Nanobody variants against a peptidylprolyl isomerase

The binder, a nanobody, covered a hydrophobic pocket on a peptidylprolyl isomerase, along with the loops around its rim. All structures, and all judgments of whether a mutation helped, hurt or preserved binding, were computed rather than measured.

Target sequence: MSLQVEVTQQGNGGREAKAGDSVSVHYRGTLASNGEKFDASYDRGRPLSFKLGAGQVIQGWDQGIKGMVVGEKRKLTIPPSLGYGDQKVGPIPAGSTLIFETELMAIN

Starting nanobody: EVQLVESGGGLVQPGRSLTLSCAASGFAVSDYLMGWYRQAPGKQRELVAAIFGGSIDYADSVKGRFTISRDNAKNSIYLQMNSLRPEDTALYYCAAKDLLSKAFYWGQGTQVTVSS

Numbering was sequential along each chain, with no antibody scheme. In the starting model, binder L100 in CDR3 filled the pocket with L99 beside it, while CDR1 and CDR2 met the rim. Each variant was made from and compared with the reference, the best design up to that point. All mutations were in the binder.

Variant 1 combined L100G and S101R in CDR3. L100 had sat among target Y27, L48, V57, I58, W61 and F100, whereas S101 only grazed target Q56, V57 and Y84. With both mutations made, the nanobody was predicted to bind worse. No reliable pose emerged, but glycine probably left the pocket empty. The start remained the reference.

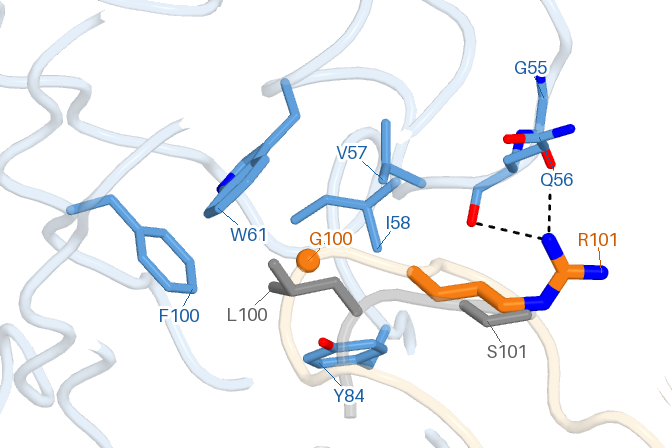
L100G and S101R near target V57, I58, W61 and Y84, with old side chains gray, new ones orange and target residues blue. Throughout, dashed lines are the polar contacts of just the one model drawn; the text goes by what most predictions agree on, which may be fewer bonds.

Variant 2 carried D31L in CDR1 and A50L in CDR2. D31 had formed salt bridges with target R44 and R46, and A50 had no consistent contact. Once these were introduced, the modelled interaction persisted about unaltered, and the reference was kept. L31 lay against target R44 and hydrogen-bonded to it through its own backbone, while L50 found no steady partner. Binder S55 also gained a hydrogen bond to the backbone of target G90. These bonds may have offset the lost salt bridges.

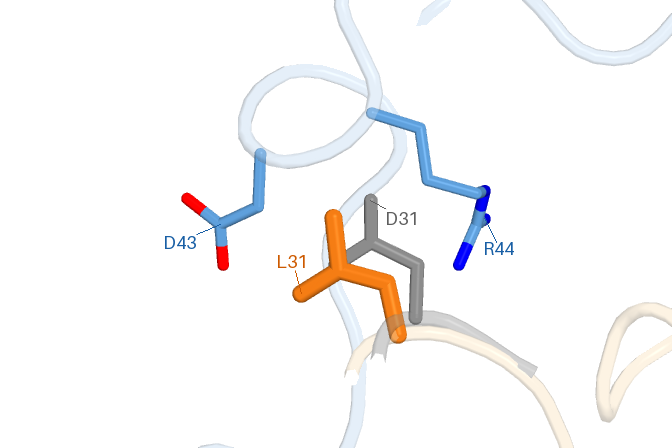
D31L beside target D43 and R44, with the old binder laid onto the new pose.

Variant 3 placed F52H and S55E in CDR2. F52 had rested on target D39 and P91, and S55 on the same proline. Predicted affinity for this pair was compromised, and it was dropped. The pose was uncertain, though a more polar ring and an added charge may have been poor partners for the nonpolar face of proline.

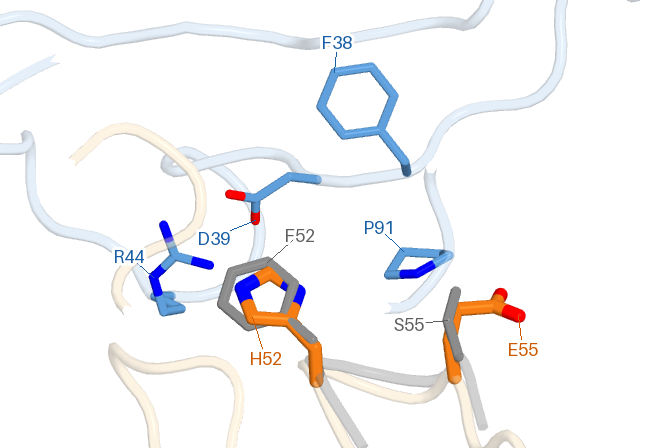
F52H and S55E with target F38, D39, R44 and P91.

Variant 4 joined F52Y, at that same contact with target D39 and P91, to K97W in CDR3, where lysine had brushed target Y84 and V89. With these in place, the binder was expected to hold the target less well, so neither was kept. No dependable model showed whether the added hydroxyl or the bulky indole was responsible.

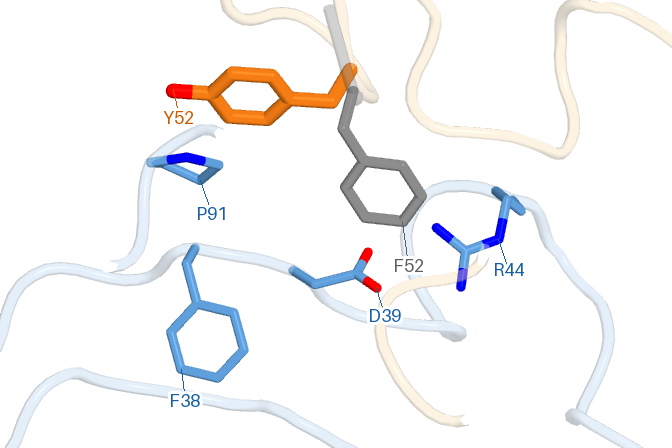
F52Y near target F38, D39, R44 and P91.

Variant 5 introduced L33Y in CDR1 and L99W in CDR3. L33 had touched target V89 and G90, while L99 lay among target F38, D39, V89 and I92. The computed interaction weakened, leaving the reference unchanged. The binder could not be placed with confidence; two large rings may have crowded spaces that accommodated leucine.

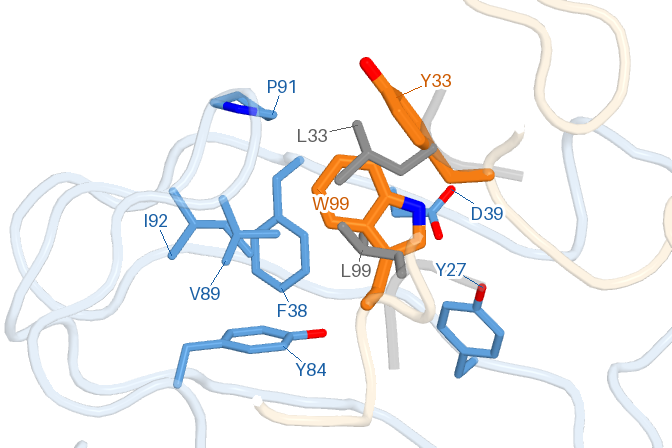
L99W and L33Y among target F38, D39, V89 and I92.

Variant 6 changed the same leucines, both of which had contacted target V89, through L33K and L99V. Predicted affinity was again compromised, and the leucines stayed. The new contacts were unresolved, but a charge against nonpolar surface and a shorter, branched side chain were both plausible costs.

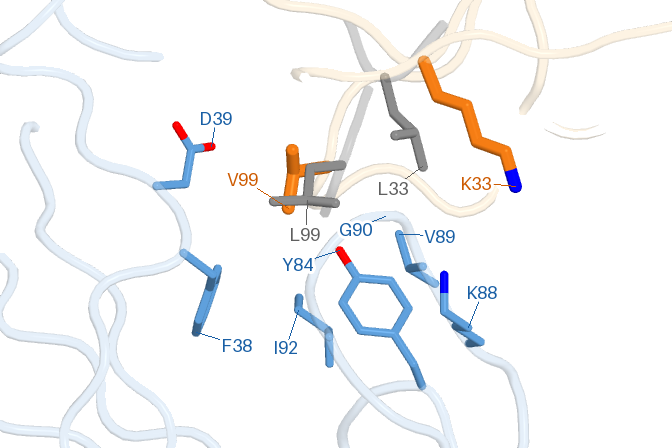
L99V and L33K beside target F38, K88, V89 and I92.

Variant 7 made the CDR3 tip aromatic with L99Y and L100F. L99 had leaned on target F38 and I92, and L100 had reached target W61 within the pocket. Given both rings, the nanobody was predicted to bind worse, and the variant was set aside. It had no trustworthy pose, although the result suggested that shape mattered here as well as hydrophobicity.

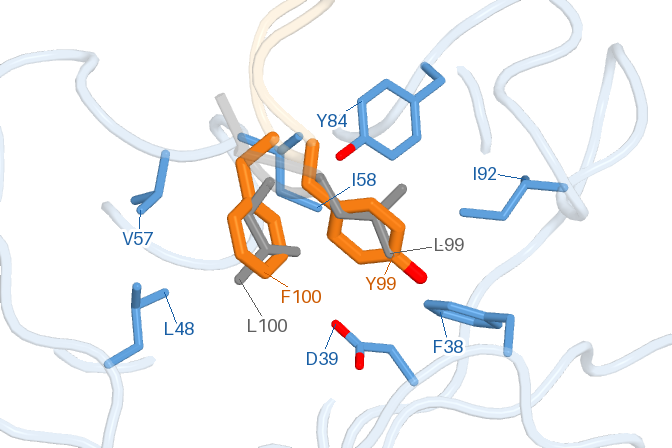
L100F and L99Y with target F38, L48, I58 and Y84.

Variant 8 paired S30R in CDR1 with S55G in CDR2. S30 had only skimmed target R44 and R46, and S55 had met target P91. After these substitutions the modelled interaction weakened, and the reference stood. The geometry was uncertain. Repulsion between arginines or a more flexible CDR2 could have contributed.

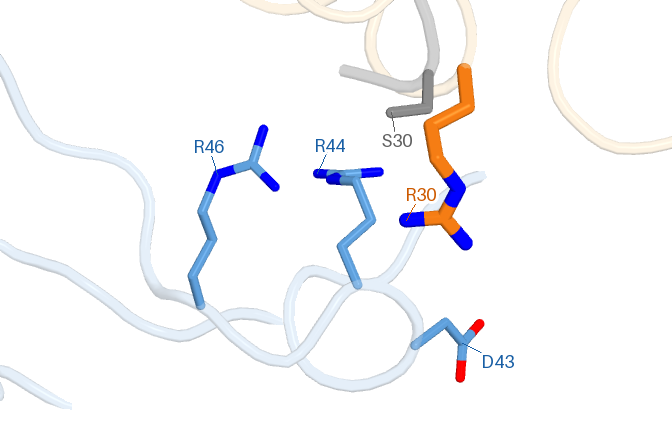
S30R near target D43, R44 and R46.

Variant 9 brought D98G and S101R into CDR3. Both old residues had made only glancing contact, D98 with target L48 and S101 with target Q56, V57 and Y84. Predicted affinity improved, and this became the reference. R101 hydrogen-bonded to the backbone of target S49, while G98 had no lasting contact. The reach of arginine may have helped, as may removing an acid near the hydrophobic pocket. The result also pointed to L100G as the likelier liability in variant 1.

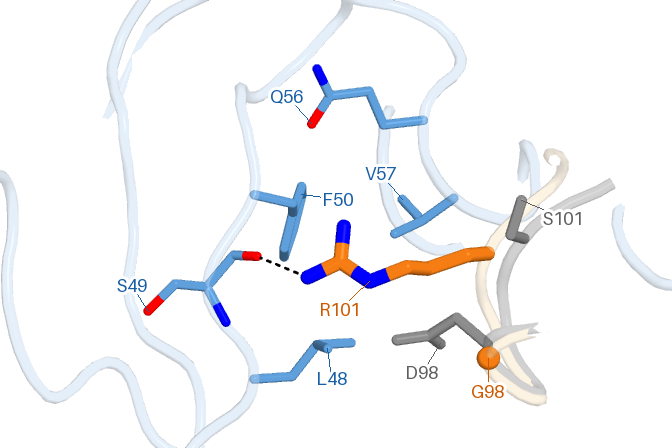
S101R and D98G with target L48, S49, F50 and Q56.

Variant 10 combined S55I, at the CDR2 contact with target P91, and L100D in CDR3. In the new reference, L100 had nestled against target Y27, L48, I58, W61 and F100. With this pair made, the binder was predicted to bind far worse, and both were discarded. No credible pose was obtained, but burying a carboxylate in so nonpolar a pocket was the likeliest penalty.

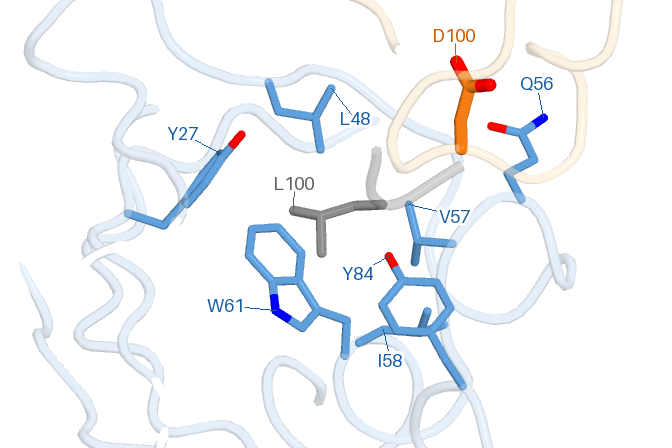
L100D among target Y27, L48, I58 and W61, with the variant laid onto the earlier design's pose.

Variant 11 carried S55Y in CDR2 and K102V in CDR3. S55 had touched target P91, while K102 had lain against target V57 and shared a backbone hydrogen bond with target Q56. Once both were introduced, the computed interaction strengthened greatly, making this the reference. Y55 covered target G90 and P91 and hydrogen-bonded to target K88 and the G90 backbone. V102 kept the backbone bond and contacted both target Q56 and V57, although binder L99 lost its packing against target F38 and D39. Tyrosine seemed suited to a loop offering both flat surface and polar partners, but its share of the gain could not be separated from valine's.

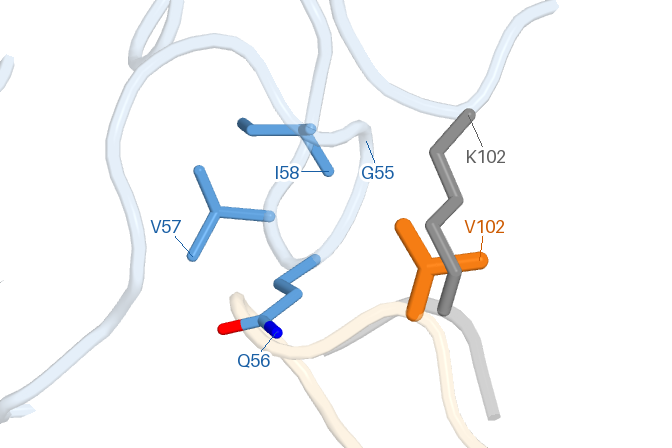
K102V beside target G55, Q56, V57 and I58.

Variant 12 put K97S and L99S into CDR3. K97 had rested on target V89, and the backbone of L99 had hydrogen-bonded to target Y84. Predicted affinity was severely compromised, and the reference was retained. Without a reliable pose the cause stayed open. Serine could in principle make the same backbone bond, so lost side-chain bulk or an altered loop shape seemed more likely.

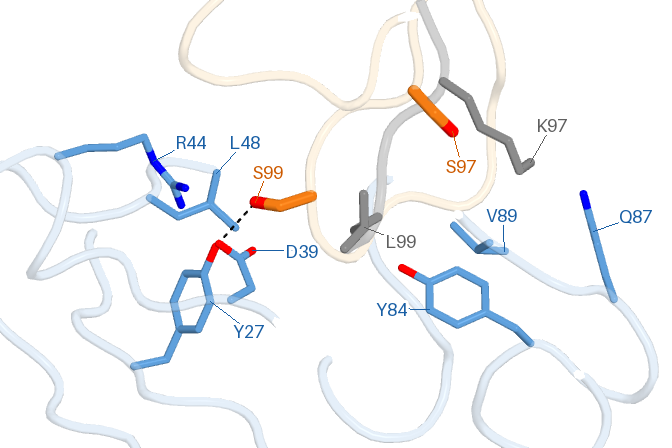
L99S and K97S near target Y27, D39, Y84 and V89.

Variant 13 combined Y55L in CDR2 with L100I in CDR3. Y55 had engaged target K88, G90 and P91, and L100 had occupied the pocket. With these mutations, the nanobody was expected to bind far worse, so neither was adopted. L55 retained only the contact with target P91. I100 kept its backbone hydrogen bonds but packed against target V57 in place of I58, and binder L99 regained target F38 and D39. Losing the tyrosine's bonds, changing the pocket fit, or both could explain the drop.

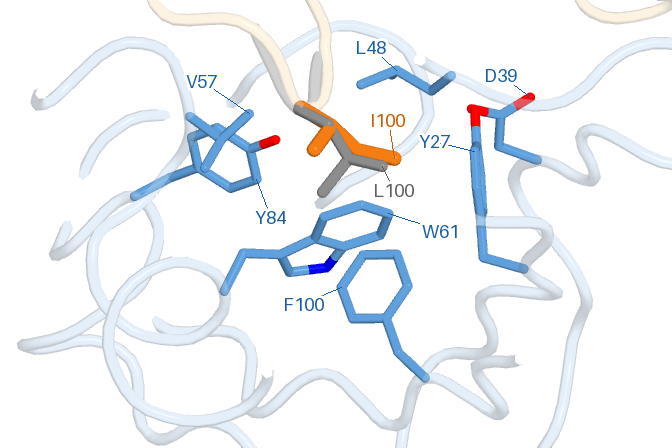
L100I among target Y27, L48, V57, W61 and F100.

Variant 14 paired Y55S, at the tyrosine bonded to target K88 and G90, with R101G, at the arginine that had touched target L48 and bonded to the S49 backbone. The modelled interaction weakened sharply, and the reference held. S55 reached only target P91, and G101 scarcely met target Q56 and V57. Binder D31 and L99 gained packing, while K97 lost target V89. Stripping hydrogen bonds from two parts of the rim probably outweighed those gains.

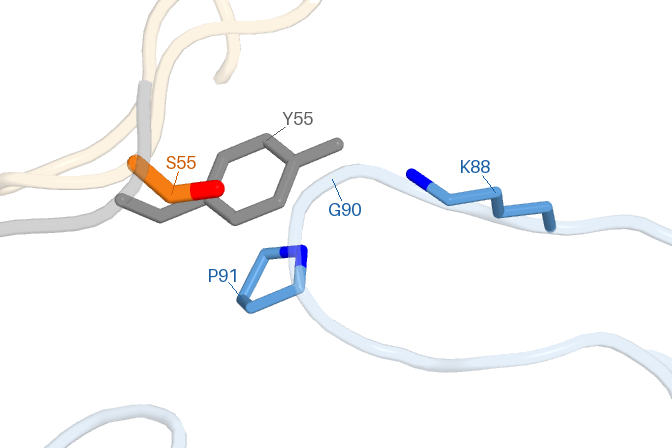
Y55S with target K88, G90 and P91.

Variant 15 coupled the same Y55S with V102T in CDR3, where valine had lain along target Q56 and V57. Predicted affinity was heavily compromised, and the pair was not kept. T102 preserved valine's contacts and added a hydrogen bond to the backbone of target G55, whereas S55 again met only target P91. Binder D31 and L99 gained packing, and K97 and R101 lost some. A large drop in every variant that removed Y55 implicated the tyrosine, though it was never changed alone.

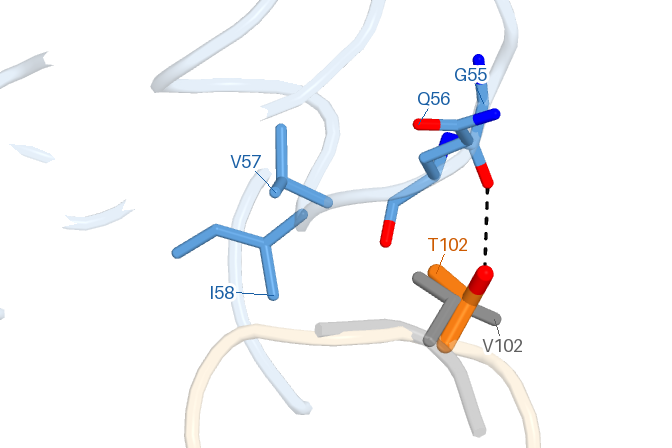
V102T beside target G55, Q56, V57 and I58.

Variant 16 carried F52D in CDR2 and V102L in CDR3. F52 had pressed against target D39, and V102 against target Q56 and V57. With both made, the binder was predicted to bind far worse, and the reference was unchanged. L102 maintained valine's contacts, but D52 only grazed target P91. Binder L33 lost target V89, while L99 regained target D39. Replacing a ring with an acid near that aspartate was the more plausible cause.

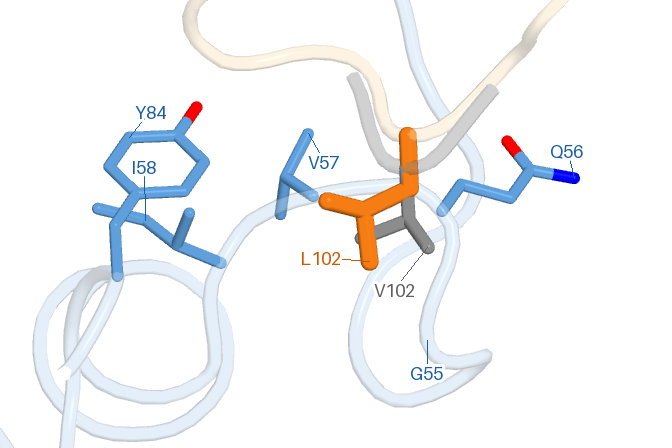
V102L near target G55, Q56, V57 and Y84.

The best design overall was variant 11, which carried S55Y, D98G, S101R and K102V. Its interface was modelled with confidence, and it was predicted to bind far better than the start.

Final nanobody: EVQLVESGGGLVQPGRSLTLSCAASGFAVSDYLMGWYRQAPGKQRELVAAIFGGYIDYADSVKGRFTISRDNAKNSIYLQMNSLRPEDTALYYCAAKGLLRVAFYWGQGTQVTVSS

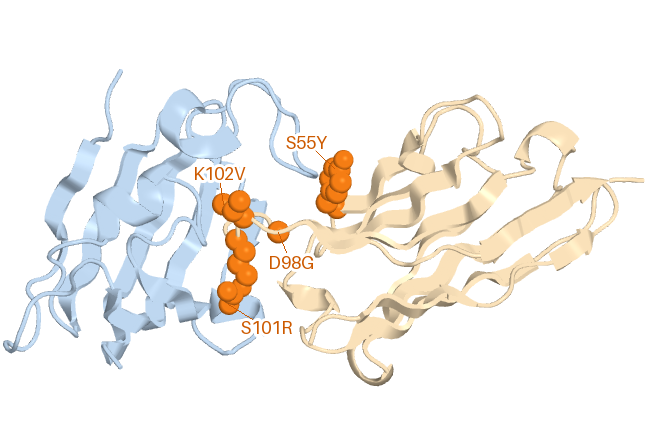
The whole final complex, with the target pale blue, the binder pale orange and side chains that differ from the start as orange spheres.

For this target, the predictions favored leucine at binder position 100, filling the hydrophobic pocket while its backbone bonded to target I58 and Y84. Around the rim, they favored tyrosine at 55 against target K88, G90 and P91, valine at 102 along target Q56 and V57, and arginine at 101 reaching the target S49 backbone, accompanied by glycine at 98. They also supported keeping binder L33, F52, K97 and L99, whereas positions 31 and 50 tolerated leucine together. Because mutations came in pairs, each single-position preference remained an inference. The changes the predictions disfavored were emptying, charging or reshaping the side chain in the pocket, enlarging or shrinking L99, making position 52 more polar, and giving up the tyrosine at 55.